# A Minibinder on the Helical Face of a Glutaredoxin

The surface covered by the binder lay near the C-terminus of a glutaredoxin from an Acidobacteriota bacterium. It was a helical patch on which positively charged side chains stood beside small and nonpolar ones. All structures and binding effects described here were computed, and none was measured.

Target sequence: MGDRVLVRGLTLVYNADSDKLSALVDGARKLLRLKGCTLCSITHGVLGEKPEWRSCKEELGVPVRALHRDELAQPLREAVGDQLPCVLADTDAGPRIVLGPQVLERCRGSVADFRGRLKTHAAMKSLALPT

Starting binder sequence: QNLFYFFSERQYQRARDFGRQMLGDDPRIDREFDRFVRRNARRFRRERRRQQQQPGLSEQDVELNMFEYVVDEFMAAQAQ

Co-folded model of the target and the binder:
């Protein structure tokens, strides 16, 4: 029964620049980009954001936002360092990583696996998620 | 003592305690964790050696990383 830090929001940080994703004009290039981006493979398919990812976001009970590598500013840049892609928990003590790149790779593109690992890692770090 | 230990006795017990916290306060969870570690010992020892060869990782860093890796994998296996 330890004290837990309340998570007020989640920030997904993609290991890609924002102009690269928005500039893709064909499915073949988009598929290659998704293969090289483990977080993208969880949240997006060729037709855009996955329906199961949208459902997951609604169930998390906190705001979820996304940033790209080129959009990081302090203090987020310091919290992230070289750990891209990642998921940051927003807390009253500042942002901190809850899922790093190795854990995201283990999800193997599965939204359900992401949700389970998020629960585990939040618990390990004494972070409280709603529901 | 076992050849598959890849973090301290304290960290091993913390991992067992975490498993009970998440899956229920039942001694069977400890036995399932021990069996899981034994079944995967070669993989976990290999990963520990890999991390020990990385510049910039202290022994404490390796122990913490291995704790997270083993617990993460155990919990994922239990969810299956």
């Amino acid at each position: 029964m330890g004290d837990r830090v309340l998570v007020r929001g989640l920030t997904l940080v993609y290991n890609a620049d924002s102009d690269k994703l928005s500039a893709l004009v064909d499915g073949a290039r988009k598929l290659l980009r998704l293969k090289g981006c483990t977080l993208c493979s969880i949240t997006h398919g060729v037709l855009g954001e996955k329906p199961e990812w949208r459902s997951c976001k609604e169930e998390l009970g906190v705001p979820v936002r996304a940033l790209h590598r080129d959009e990081l500013a302090q203090p987020l840049r310091e919290a992230v360092g070289d750990q891209l892609p990642c998921v940051l928990a927003d807390t009253d003590a500042g942002p901190r990583i809850v899922l790093g790149p190795q854990v995201l790779e283990r999800c193997r593109g599965s939204v359900a696996d992401f949700r389970g690992r998020l629960k585990t890692h939040a618990a390990m770090k004494s972070l409280a998620l709603p529901t | 003592q076992n050849l598959f230990y890849f973090f301290s006795e304290r960290q091993y017990q913390r991992a067992r305690d975490f498993g009970r916290q998440m899956l229920g306060d039942d001694p069977r969870i400890d036995r399932e964790f021990d069996r899981f570690v034994r079944r995967n010992a070669r993989r976990f020892r290999r990963e520990r050696r890999r991390q020990q060869q990385q510049p910039g990782l202290s022994e404490q860093d390796v122990e913490l990383n291995m704790f997270e890796y083993v617990v993460d994998e155990f919990m994922a296996a239990q969810a299956q």

The 80-residue minibinder met this patch with its first and third helices, spanning target residues R106, R117, K119, T120, H121, A123, M124 and K125. Each variant was built from and compared with the parent sequence, the best design up to that point.

## F18N/M22D/E73A

In the binder's first helix, F18 lay against target T120, A123 and M124, and M22 against K119 and A123. In the third, E73 formed a salt bridge with target R117. The mutations yielded a binder predicted to grip the target much less firmly. No reliable pose emerged. Nonpolar contact and a charge pair were probably lost together, so no single mutation could be blamed.

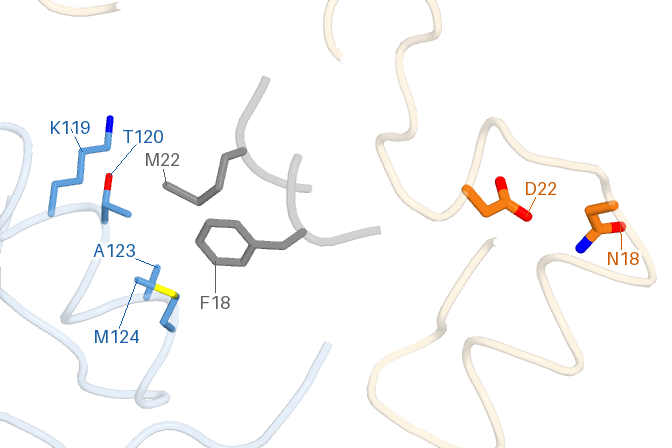
F18N/M22D laid onto the parent's pose near target K119, T120, A123 and M124, with old side chains gray, new ones orange and target residues blue. Only one of the repeated predictions is pictured each time, with dashes for its possible hydrogen bonds; the description keeps to bonds found in a majority of the models.

## Y69W/D72G

Binder Y69 rested on target R106, while D72 formed salt bridges with R106 and R117 and hydrogen-bonded to H121. Probably, Y69W/D72G left the binder binding far less tightly. W69 still met R106, but G72 only grazed the target, and new contacts from binder E68 and E73 did not compensate. Loss of the carboxylate was the likelier cause, though it was not isolated.

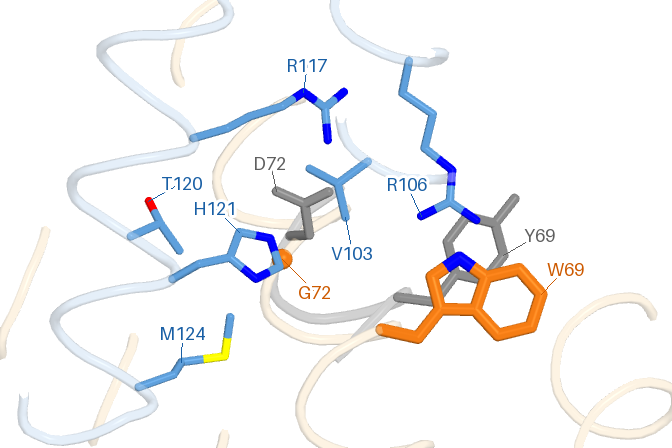
Y69W/D72G near target R106, R117 and H121.

## V71Y/D72N

Binder V71 touched target M124, next to the polar network around D72. One would expect the V71Y/D72N variant to bind much more weakly than the parent. Its position on the target was uncertain. Asparagine has aspartate's shape without its charge, and tyrosine is much larger than valine, so either could have been responsible.

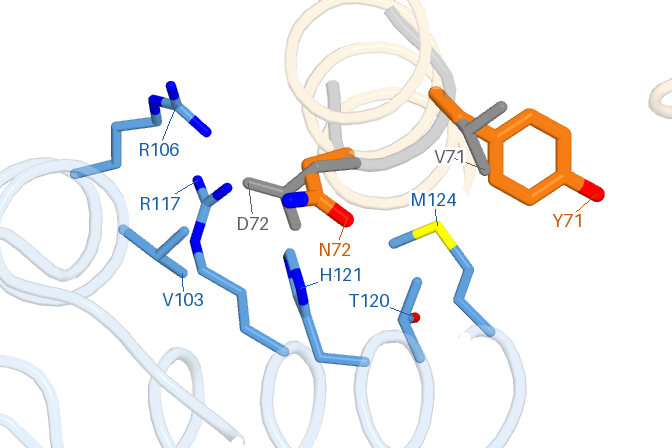
V71Y/D72N laid onto the parent's pose near target R106, R117, H121 and M124.

## E68Y

Binder E68, in the third helix, formed a salt bridge with target K125. E68Y yielded a binder with a far weaker predicted grip. It could not be placed with confidence, suggesting that a bulky neutral ring was a poor substitute for a flexible acid beside this positively charged surface.

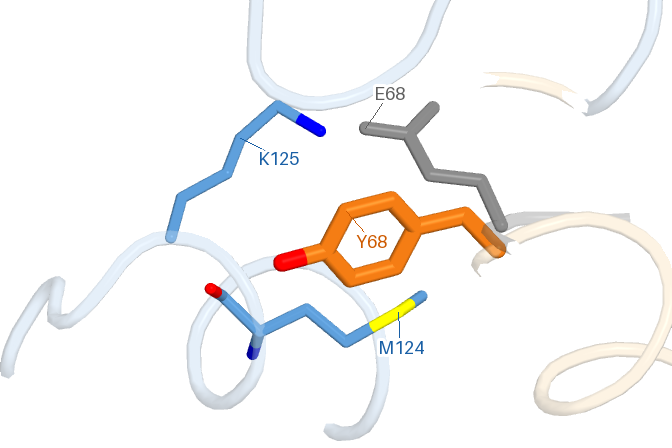
E68Y laid onto the parent's pose near target M124 and K125.

## E68H/Y69F

These neighboring binder residues engaged target K125 and R106, respectively. The pair of mutations probably left the binder holding less tightly. The modelled pose changed, with H68 against target L47 and P51 and F69 making no lasting contact. Removing the charge, the hydroxyl or both may have made the original arrangement less favorable.

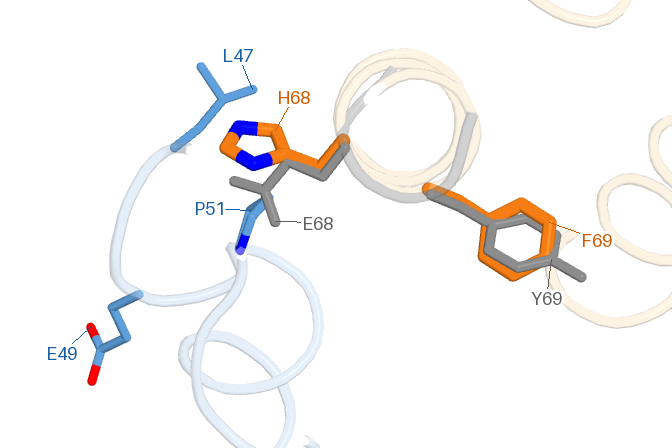
E68H/Y69F near target L47, E49 and P51, with the parent binder laid onto the new pose.

## D72Q

Binder D72 linked target R106, R117 and H121. One would expect the D72Q variant to bind far more weakly than the parent. No dependable pose was found. Glutamine can still form hydrogen bonds, so this single mutation implied that polarity was not enough, and that the site needed aspartate's charge, its short reach or both.

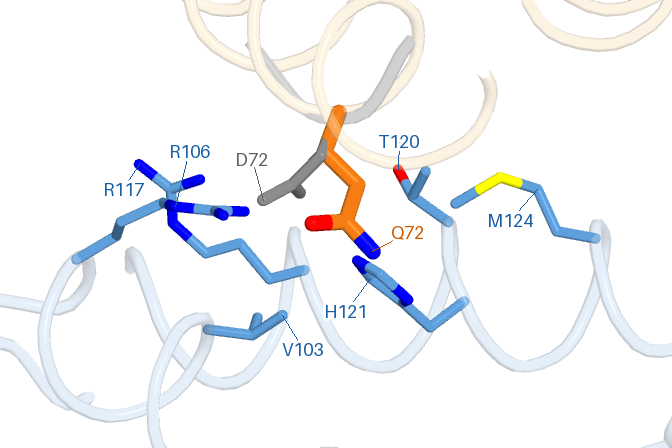
D72Q laid onto the parent's pose near target R106, R117 and H121.

## V71I

Binder V71 made a nonpolar contact with target M124. V71I yielded a binder predicted to grip less firmly. Isoleucine kept that contact, so the contacts alone did not explain the decline. There may have been little room for the extra carbon.

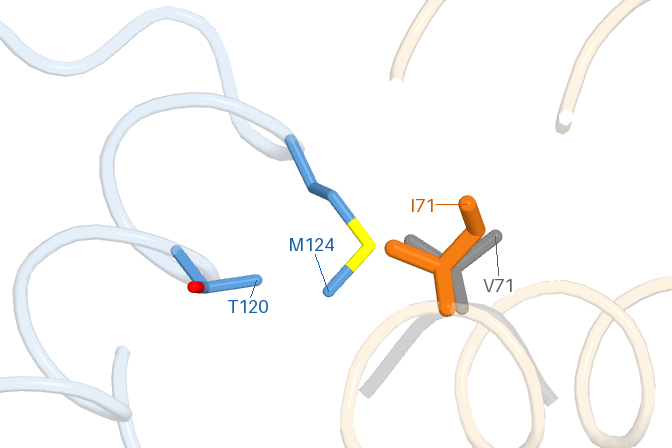
V71I near target T120 and M124.

## E68V/Y69Q/E73N

Along the binder's third helix, E68 paired with target K125, Y69 leaned on R106 and E73 paired with R117. Probably, the combination left the binder binding much less tightly. The complex had no well-defined arrangement, plausibly because acids and an aromatic ring facing the basic patch were removed at once.

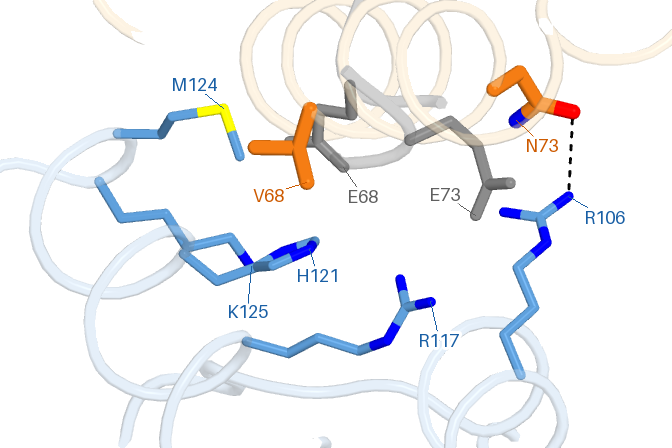
E68V and E73N near target R106, R117, H121, M124 and K125.

## R16F/Y69I

Binder R16, in the first helix, had no persistent target contact, whereas Y69 lay against target R106. One would expect this variant to bind much more weakly. Its pose was unreliable. Isoleucine lacks the flat face that an aromatic ring offers arginine, although R16F could also have contributed.

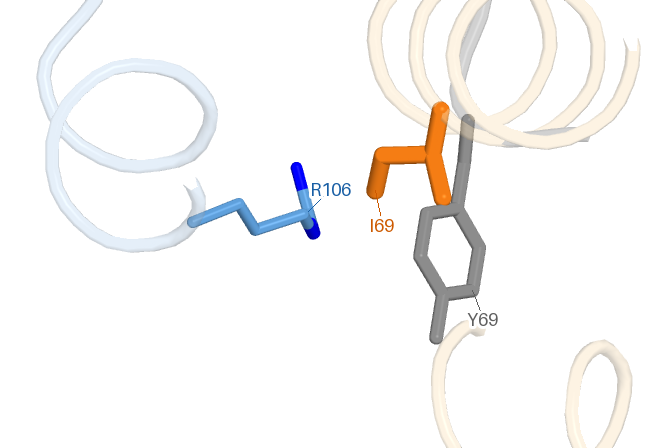
Y69I near target R106.

## R43E

Binder R43 sat in the second helix and made no steady contact with the target. R43E yielded a binder predicted to grip more firmly, and this became the parent sequence. E43 also stayed clear of the target, so contacts did not account for the gain. The charge reversal may have eased long-range repulsion from the basic patch or stabilized the arginine-rich helix.

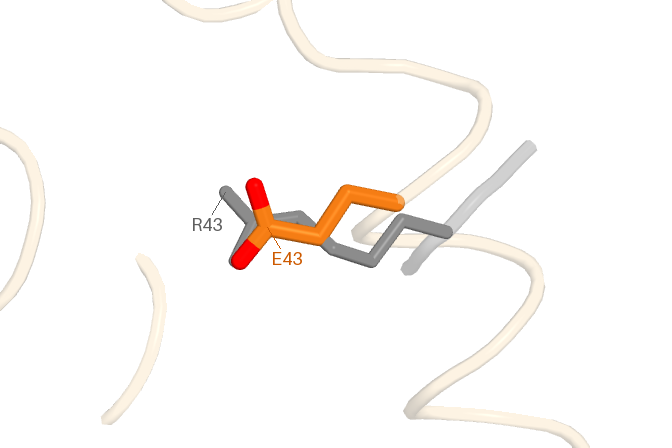
R43E, with no target residue close enough to be drawn.

## M22F/F67W/A76M

In the new parent, M22 touched target K119 and A123, while third-helix residues F67 and A76 only brushed M124 and R117, respectively. The mutations probably left the binder binding more tightly, and all three were carried forward. F22 added contact with target T120, W67 settled against M124, and M76 reached D113, G116 and R117. The larger side chains seemed to cover more surface, though their individual shares were unknown.

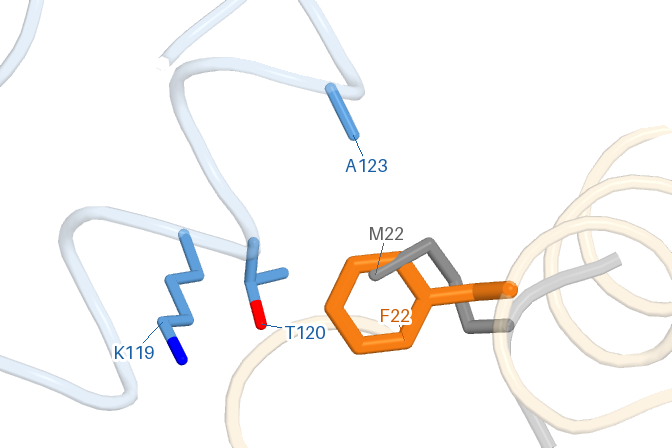
M22F near target K119, T120 and A123.

## D72Y

Binder D72 still bridged target R106 and R117 and hydrogen-bonded to H121. One would expect the D72Y variant to bind far more weakly than its parent. It found no convincing placement. Like glycine, asparagine and glutamine, tyrosine lacked the negative charge that apparently suited this site, and its bulk may have added crowding.

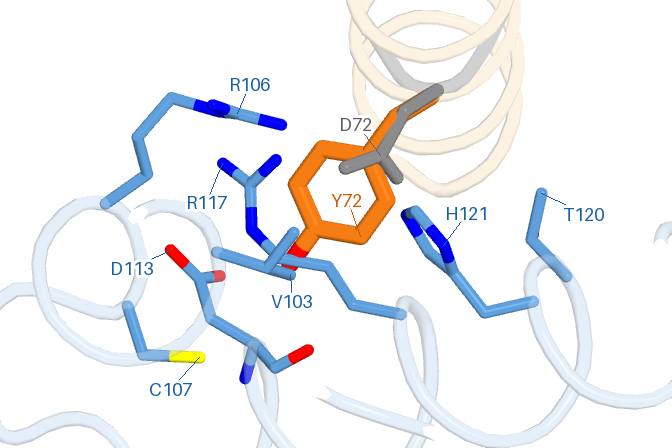
D72Y laid onto the parent's pose near target R106, R117 and H121.

## F22Q/N65E

Binder F22 lay across target K119, T120 and A123, while N65 in the third helix had no stable target contact. F22Q/N65E yielded a binder with a firmer predicted grip, and it became the parent sequence. Q22 merely skimmed A123 and E65 made no steady contact, leaving the gain unexplained by contacts. Added negative charge may have helped, but the mutations were not separated. A ring at position 22 appeared dispensable.

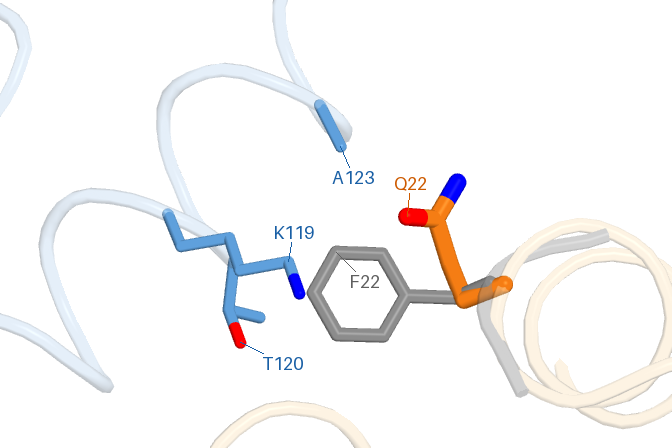
F22Q near target K119, T120 and A123.

## E73H

In this parent, binder E73 formed salt bridges with both target R106 and R117. Probably, E73H left the binder binding less tightly. H73 rested against R106 without those bridges, while binder E68 picked up a salt bridge to R106 and contact with H121. That adjustment apparently failed to replace the charge at position 73.

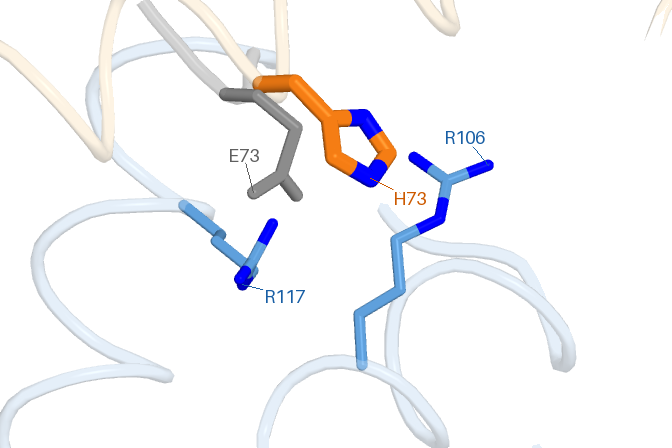
E73H near target R106 and R117.

## Q22S/E73I

Binder Q22 was in light contact with target A123, and E73 paired with the arginines. One would expect the Q22S/E73I variant to bind much more weakly. Neither new residue kept a steady hold on the target. Given the E73H result, the missing acid was the likelier cause, though Q22S may have added to the loss.

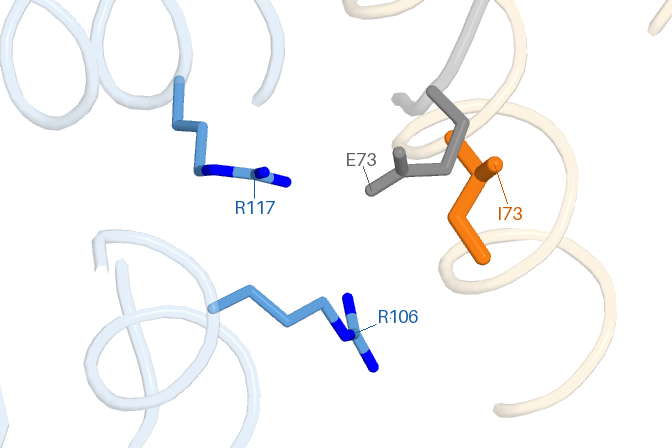
E73I near target R106 and R117.

## E68W/Y69K/E73Q

In the parent, binder E68 now lay against target M124, Y69 against R106, and E73 bridged R106 and R117. The mutations yielded a binder predicted to grip far less firmly. No trustworthy pose was obtained. Removing the acids while placing lysine near an arginine probably turned attraction into repulsion.

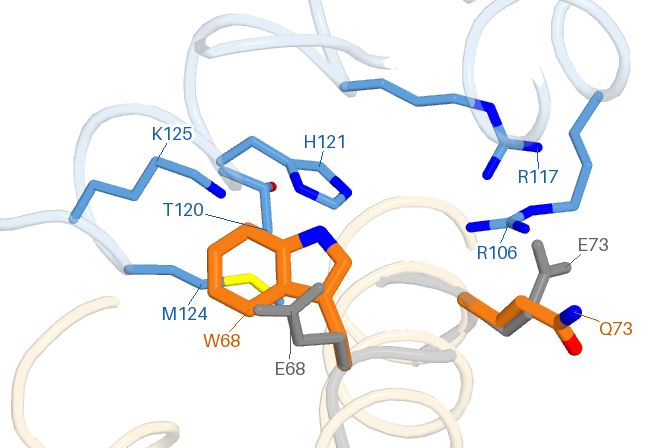
E68W and E73Q laid onto the parent's pose near target R106, R117, M124 and K125.

## What the target favored

The best design came from the F22Q/N65E variant and differed from the start by M22Q/R43E/N65E/F67W/A76M. It was predicted to bind far better than the starting binder, with a confidently modelled interface.

Final binder sequence: QNLFYFFSERQYQRARDFGRQQLGDDPRIDREFDRFVRRNAREFRRERRRQQQQPGLSEQDVELEMWEYVVDEFMMAQAQ

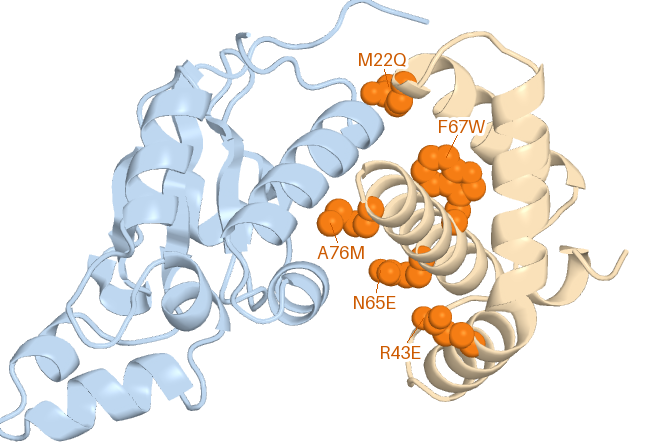
The final complex, with the target pale blue, the binder pale orange and side chains that differ from the start shown as orange spheres.

The predictions favored an acidic center on the binder's third helix: aspartate at 72, facing target R106, R117 and H121, and glutamate at 73, facing the same arginines. Glutamate was also preferred at 68, even though its salt bridge to K125 did not persist. Tyrosine at 69 remained against R106, but was never mutated alone.

Around this center, the favored design placed nonpolar binder side chains: F18 over target T120, A123 and M124, W67 and a compact V71 against M124, M75 on T120, and M76 across D113, G116 and R117. Of these positions, only 71 was tested in isolation. Away from direct contact, glutamate was favored at 43, and at 65 when accompanied by glutamine at 22.

The predictions argued against neutralizing binder positions 68, 72 or 73, enlarging 71, or exchanging the ring at 69 for an aliphatic, amide or basic side chain, although that last caution rested on combined mutations.